# Mutating an antibody Fv against a Halopiger DUF7344 protein

The target is a DUF7344 domain-containing protein from Halopiger: MTSERMQPAMVDRVYDLLSDRRRRHLLYLLLDADRLPVDEIALRLAAWEGETPMTAVDDDRRRQIATALRHNHLPRLADHNVIEYDPDRETVAPGPDFDTVESFVRRTSTIEIDTKPADGASSTWSNGLSD

The starting Fv, numbered sequentially along each chain: VH: EVQLQQSGPELVQPGASVKISCKTSGYIFILETIHWVKQSHGKSLEWIGGIVPLLGLISYKQSFKDKATLTVDKSSSTAYMELNSLTSEDSAVYYCATMLEGYWGQGTLVTVSA VL: DILLTQSPAILSVSPGERVSFSCRASQSVGNRLHWFQQRINGSPRLLIEYRSRRASGIPSRFSGSGSGTDFTLTINSVESEDIADYYCQQLAHEPVTFGSGTKLEIK

Every structure and outcome here is a computed prediction, and no affinity has been measured.

## Trial 1: heavy I30L+E32L, light H93G

Heavy I30 rests against target V11, while heavy E32 only grazes target R107, and light H93 target I113 and D114.

The modelled interface deteriorates sharply, so the starting design remains the parent. Heavy L30 turns to target Y15, and the other new residues find no lasting partner. As the binder moves, heavy L31 also leaves V11 and light R32 loses its salt bridge to target D32. These wider losses probably matter more than any local change.

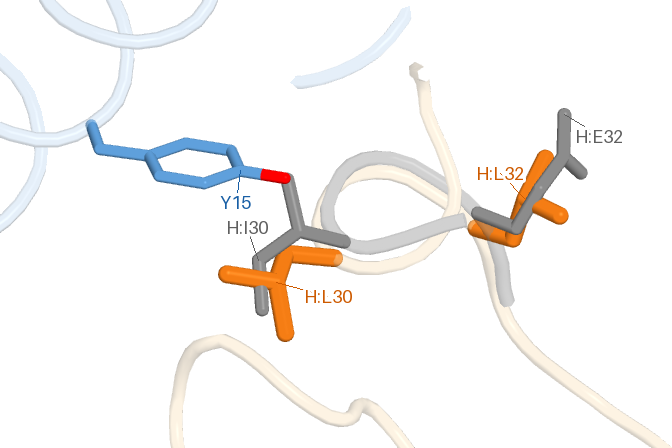
Heavy I30L+E32L near target Y15, with the old binder laid onto the new pose, old side chains gray, new ones orange and target residues blue. These views use one predicted model apiece and draw its polar contacts as dashes; some don't hold up in repeat predictions, and the text doesn't count them.

## Trial 2: heavy T33V, light G30K+E94A

Heavy T33 lies against target R107 and I111 and hydrogen-bonds to the R107 backbone. Light G30 has no regular partner, and the light E94 backbone bonds to target D114.

This variant is predicted to bind better and becomes the parent. Heavy V33 still touches R107, light K30 forms a salt bridge with target D32, and light A94 sits loosely by target T110, I111 and I113. Adding a positive charge near D32 and removing a negative one near D114 may outweigh the lost hydrogen bonds.

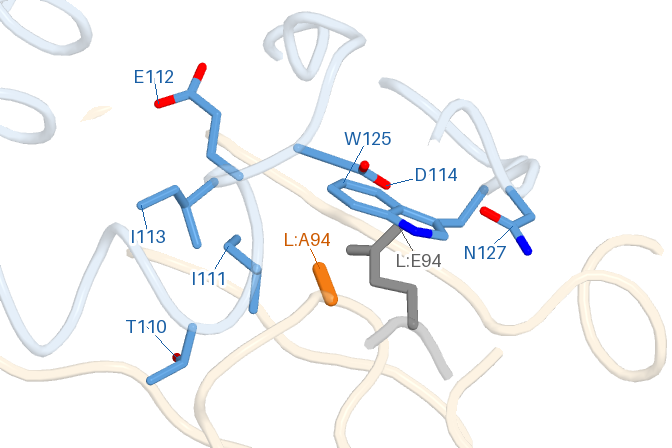
Light E94A beside target T110, I111, I113 and D114.

## Trial 3: heavy L57V, light R32T+A92Q

Heavy L57 leans on target R24. Light R32 pairs with target D32, though it also lies near the positive target R106, and light A92 brushes target I113.

The modelled interface deteriorates, and the parent stays. Heavy V57 moves to target I111 and E112, and neither new light residue holds a contact. Threonine cannot replace arginine's salt bridge, which is a plausible cost.

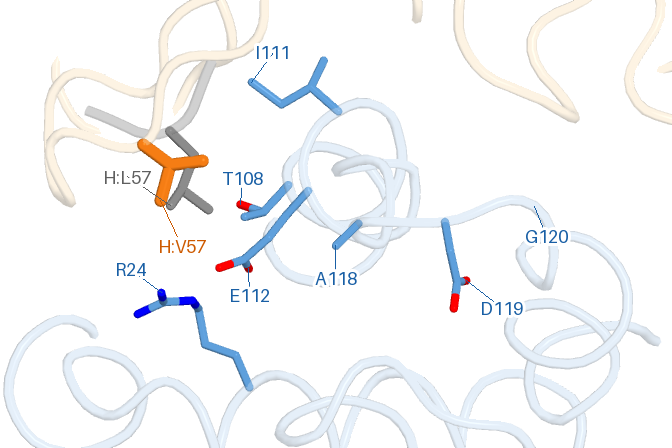
Heavy L57V with target R24, I111 and E112.

## Trial 4: heavy L31F+L54V+L57F

Heavy L31 and L54 share a hydrophobic patch on the target, L31 covering V11, V14 and F104, and L54 covering V14, Y15 and F104. Heavy L57 meets target R24.

Predicted binding is worse, and the mutations are dropped. Heavy F31 adds target M6, but heavy V54 trades its packing against Y15 for a backbone hydrogen bond, heavy F57 leaves R24 and heavy I30 leaves V11. The patch may be sensitive to side-chain shape as well as hydrophobicity.

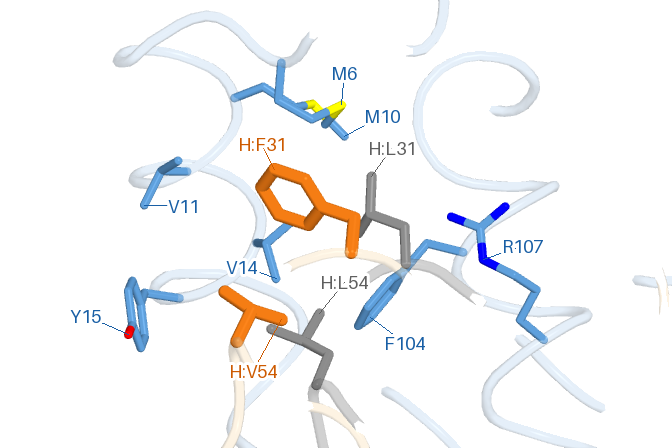
Heavy L31F+L54V among target M6, V11, V14, Y15 and F104.

## Trial 5: heavy G50W, light R32H+A94Y

Heavy G50 and light A94 both lie at the edge of contact with target I111, and light R32 bridges to target D32.

The variant is predicted to bind far worse and is discarded. It yields no reliable pose, so its contacts cannot be read. Large rings replacing small residues could crowd the surface around I111, and histidine is usually uncharged.

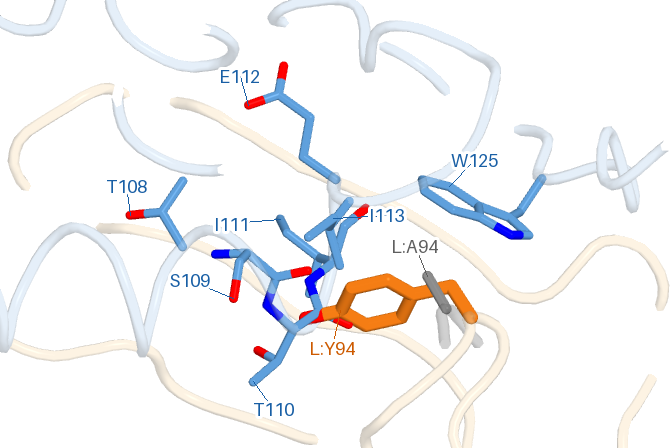
Light A94Y laid onto the parent's pose, near target T110, I111 and I113.

## Trial 6: heavy L31I+E32R+G56S

Heavy L31 covers target V11, V14 and F104, heavy E32 skims target R107, and heavy G56 has no partner.

Here the modelled interface deteriorates, leaving the parent in place. Heavy I31 keeps its backbone bond to R107 but loses the hydrophobic patch, perhaps because it branches closer to the backbone. Heavy R32 puts a positive charge against R107, which probably adds repulsion. Heavy S56 stays out of contact.

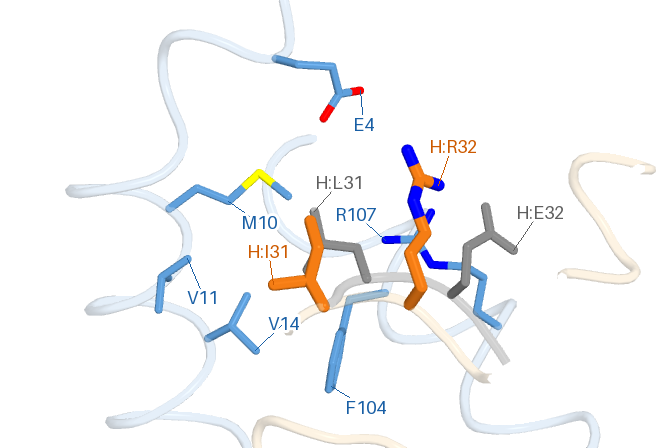
Heavy L31I+E32R near target V11, V14, F104 and R107.

## Trial 7: heavy L54P+L55I+S59A

Heavy L54 contacts target V14, Y15 and F104, and heavy L55 contacts target Y15, L18, R24 and F104. Heavy S59 touches target I111.

A large drop in predicted binding rules this set out. Heavy A59 keeps I111, but heavy P54 retains only Y15 and heavy I55 slides toward target S19. Both leave F104, as does heavy V52, suggesting that proline or the altered branching disturbs the fit of CDR-H2.

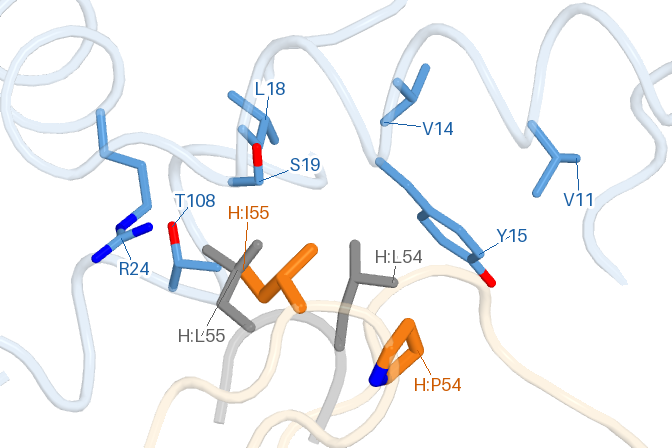
Heavy L54P+L55I with target V14, Y15, L18, S19 and R24.

## Trial 8: light A92I+H93G

These CDR-L3 residues make only glancing contact, light A92 with target I113 and light H93 with target L129.

The modelled interface improves, and both mutations enter the parent. The new residues touch the target only lightly, but in the adjusted pose light A94 forms a backbone-to-backbone hydrogen bond with target T110, and light I2 reaches target T115. Glycine may let the loop settle closer, although H93G also featured in the sharp decline of trial 1, so context matters.

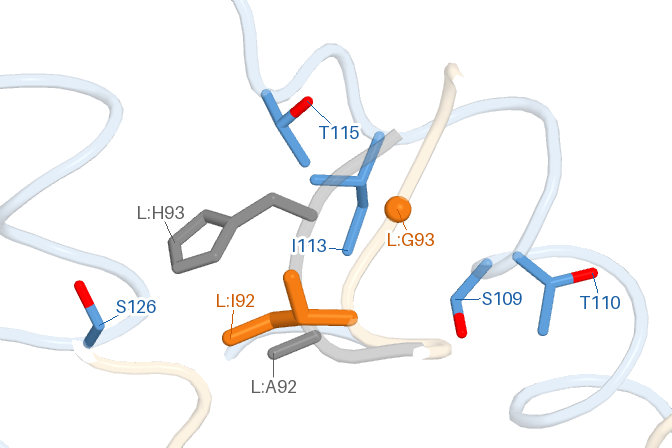
Light A92I+H93G near target S109, T110, I113 and T115, with the old binder laid onto the new pose.

## Trial 9: heavy L54F, light Y50F+G93F

Heavy L54 sits on target V14, Y15 and F104. Light Y50 just reaches target R106, and light G93 lies close to target S109, T110, I113 and T115.

With these phenylalanines the design is predicted to bind much worse, and the parent is kept. Heavy F54 holds the same partners, light F50 loses R106, and light F93 presses against target I113, D114 and T115. The added bulk may displace the binder, since heavy I28, I30 and L55 all lose contacts.

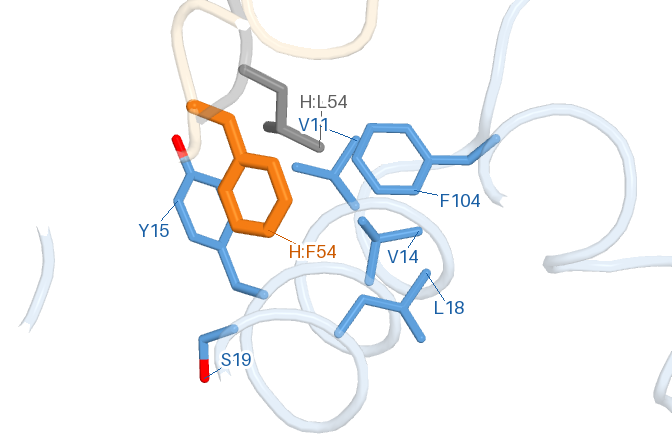
Heavy L54F against target V14, Y15 and F104.

## Trial 10: heavy L54I+L100Y

Heavy L54 again starts on target V14, Y15 and F104, while heavy L100 lies along target R106, R107 and T110.

Predicted binding is essentially unchanged, so the parent stands. Heavy I54 adds target V11 and heavy Y100 hydrogen-bonds to T110, but heavy I30 leaves V11 and heavy L31 leaves V14 and F104. Gains and losses seem to cancel.

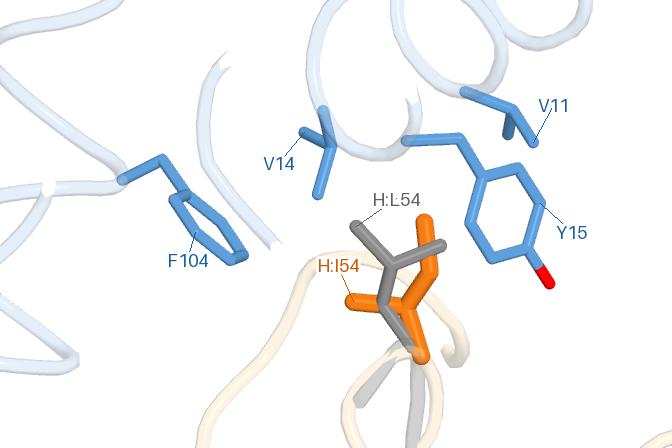
Heavy L54I with target V11, V14, Y15 and F104.

## Trial 11: heavy L31M+P53V+L100H

Heavy L31 covers target V11, V14 and F104, heavy P53 has no partner, and heavy L100 meets target R106, R107 and T110.

The combination is predicted to bind better and becomes the parent. Heavy M31 keeps the patch and extends to target M6. Heavy H100 gives up R106 but hydrogen-bonds to T110 as heavy H35 loses that bond. Heavy V53 makes no contact, though its neighbor V52 gains target T108. Flexible methionine may suit the patch better than phenylalanine or isoleucine, but no mutation can be credited alone.

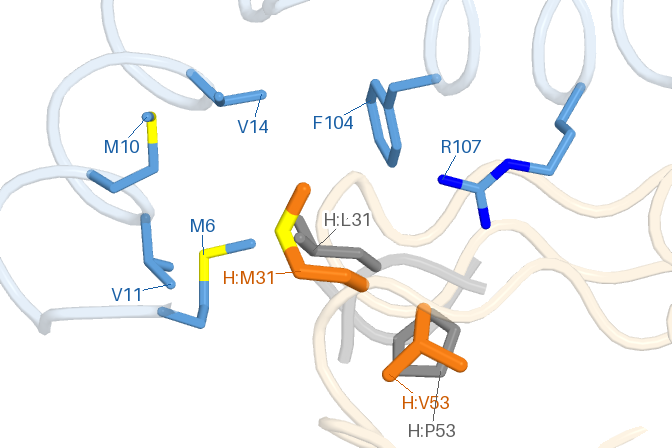
Heavy L31M+P53V near target M6, V11, V14, F104 and R107.

## Trial 12: light G93R+P95S

Light G93 skirts target S109, T110, I113 and T115, and light P95 grazes T115.

The modelled interface deteriorates, and neither mutation is kept. Light R93 gains a salt bridge to target D32 and contacts S109 and I113, while light S95 has no partner. The binder moves, however, and heavy H100 loses its bond to T110 and light I2 its contact with T115. The new bridge apparently does not repay that rearrangement.

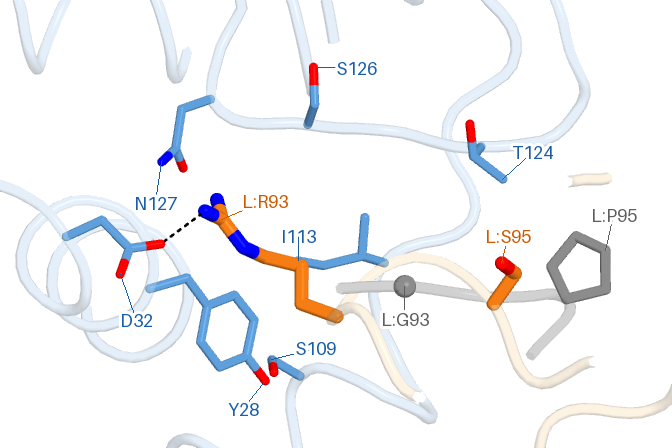
Light G93R+P95S near target D32, S109 and I113.

## Trial 13: heavy Y27F+I28L+V33G

Heavy Y27 brushes target R107, heavy I28 touches target M6, and heavy V33 rests on R107 and target I111.

The modelled interface holds level, and the parent is retained. Heavy F27 drifts toward target S3, and heavy L28 keeps M6 while bonding to S3 through its backbone. Heavy G33 loses most of valine's packing, which a new salt bridge between heavy E32 and R107 may offset.

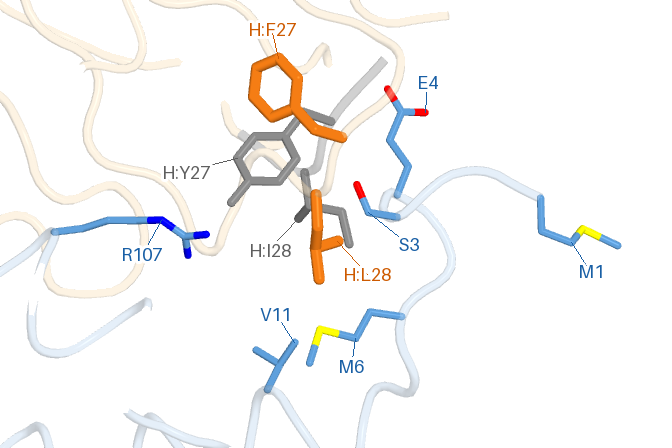
Heavy Y27F+I28L near target S3, M6 and R107.

## Trial 14: heavy I58P, light R32K+A94G

Heavy I58 is marginally in contact with target I111, and light R32 pairs with target D32. The light A94 backbone now hydrogen-bonds to target T110, I113 and T115.

Predicted binding falls steeply, so the parent stays. Heavy P58 has no partner, light K32 misses D32 despite its charge, and light G94 loses the backbone bonds. Alanine may hold the loop in a bonding shape that the more flexible glycine does not maintain.

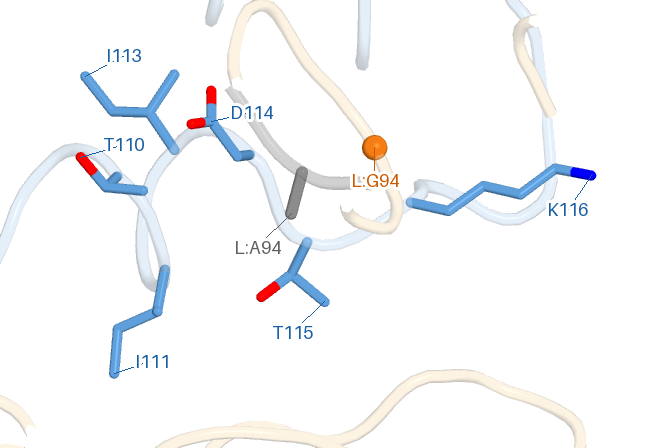
Light A94G beside target T110, I113, D114 and T115.

## Trial 15: heavy S59Q, light Y50L

Heavy S59 touches target I111, and light Y50 lies against target R106.

The design is predicted to bind about as well as the parent, which is kept. Both replacements preserve their partners, while heavy H100 gains R106 and heavy L57 loses target R24. These two positions appear to accept some variation.

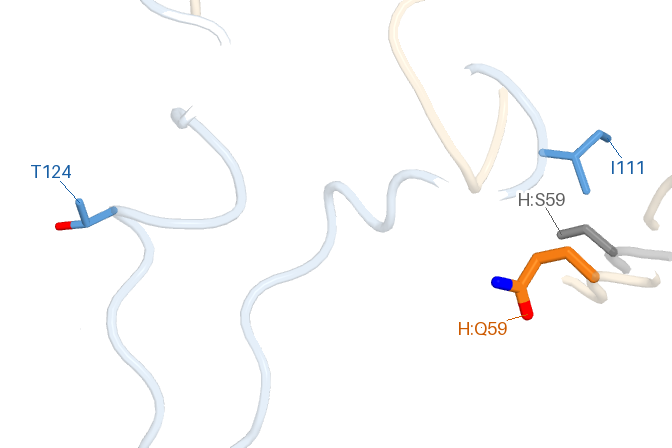
Heavy S59Q next to target I111.

## Trial 16: heavy G50S+L55F

Heavy G50 is just within reach of target I111, and heavy L55 contacts target Y15 and F104.

This pair is predicted to bind worse and is set aside. Heavy S50 meets I111 and heavy F55 adds target L18 and S19, while heavy H35 loses I111 and heavy L57 loses target R24. Crowding is possible, but with heavy E32 and H100 also gaining contacts, the decline has no clear explanation.

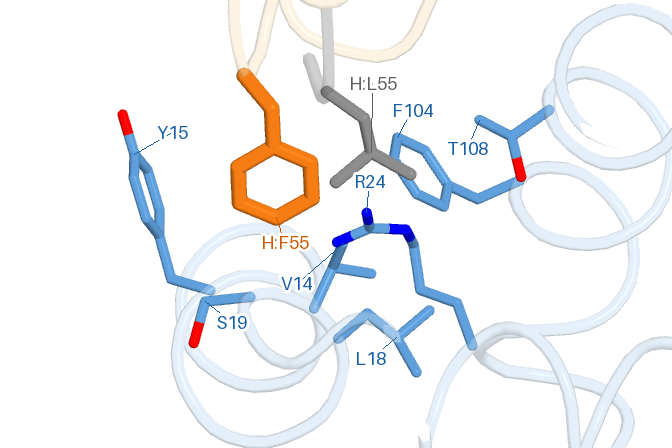
Heavy L55F among target Y15, L18, S19 and F104.

## Trial 17: heavy S59D, light L91K+G93D

Heavy S59 touches target I111. Light L91 lies against target T110 and bonds to it through its backbone, with light G93 close by.

The modelled interface deteriorates severely, and the parent stands. Heavy D59 keeps I111 but sits near the negative target D114. Light K91 almost leaves T110, light D93 has no partner, and heavy H100 loses T110 too. Charge repulsion and the loosened hold on T110 are likely contributors.

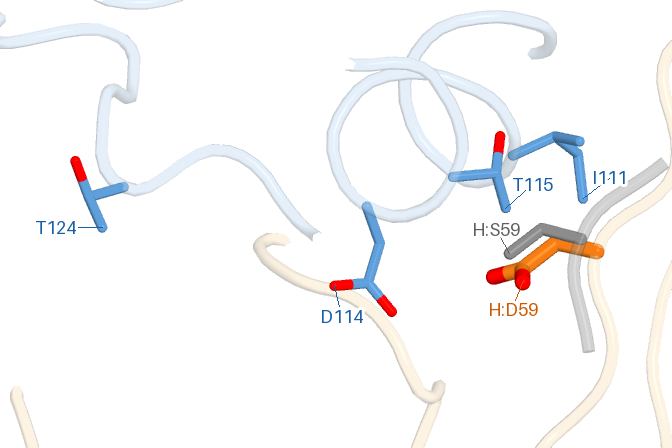
Heavy S59D near target I111 and D114.

## What this target wants from a binder

The best design comes from trial 11 and carries heavy L31M+T33V+P53V+L100H and light G30K+A92I+H93G+E94A. It has a confidently modelled interface and is predicted to bind far better than the start.

Its sequence is: VH: EVQLQQSGPELVQPGASVKISCKTSGYIFIMEVIHWVKQSHGKSLEWIGGIVVLLGLISYKQSFKDKATLTVDKSSSTAYMELNSLTSEDSAVYYCATMHEGYWGQGTLVTVSA VL: DILLTQSPAILSVSPGERVSFSCRASQSVKNRLHWFQQRINGSPRLLIEYRSRRASGIPSRFSGSGSGTDFTLTINSVESEDIADYYCQQLIGAPVTFGSGTKLEIK

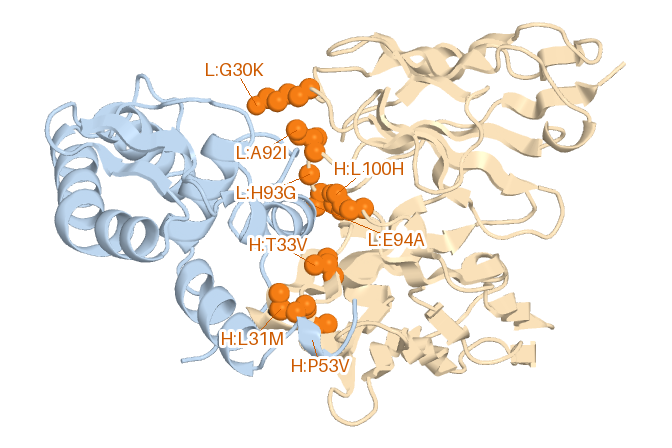
The final complex, with the target pale blue, the binder pale orange and the side chains that differ from the start as orange spheres.

Because the mutations came in groups, preferences at single positions are inferences. The predictions favor nonaromatic hydrophobic side chains over target M6, V11, V14, Y15 and F104: isoleucine at heavy 30, methionine at heavy 31, valine at heavy 52 and leucine at heavy 54 and 55. Leucine at heavy 57 adds contact with target R24.

They also favor complementary charges, with heavy E101 facing target R107 and light K30 and R32 facing target D32. Target T110 is well served by a hydrogen-bonding side chain at heavy 100 and by leucine at light 91. Small residues at light 93 and 94, glycine and alanine, appear to let the CDR-L3 backbone pair with target T110, I113 and T115.

The predictions argue against bulk at heavy 50 or light 93 and 94, proline at heavy 54 or 58, and replacing light R32, even with lysine. Positive charge beside target R107 and negative charge beside target D114 also look unfavorable, as do new contacts that come at the cost of established ones.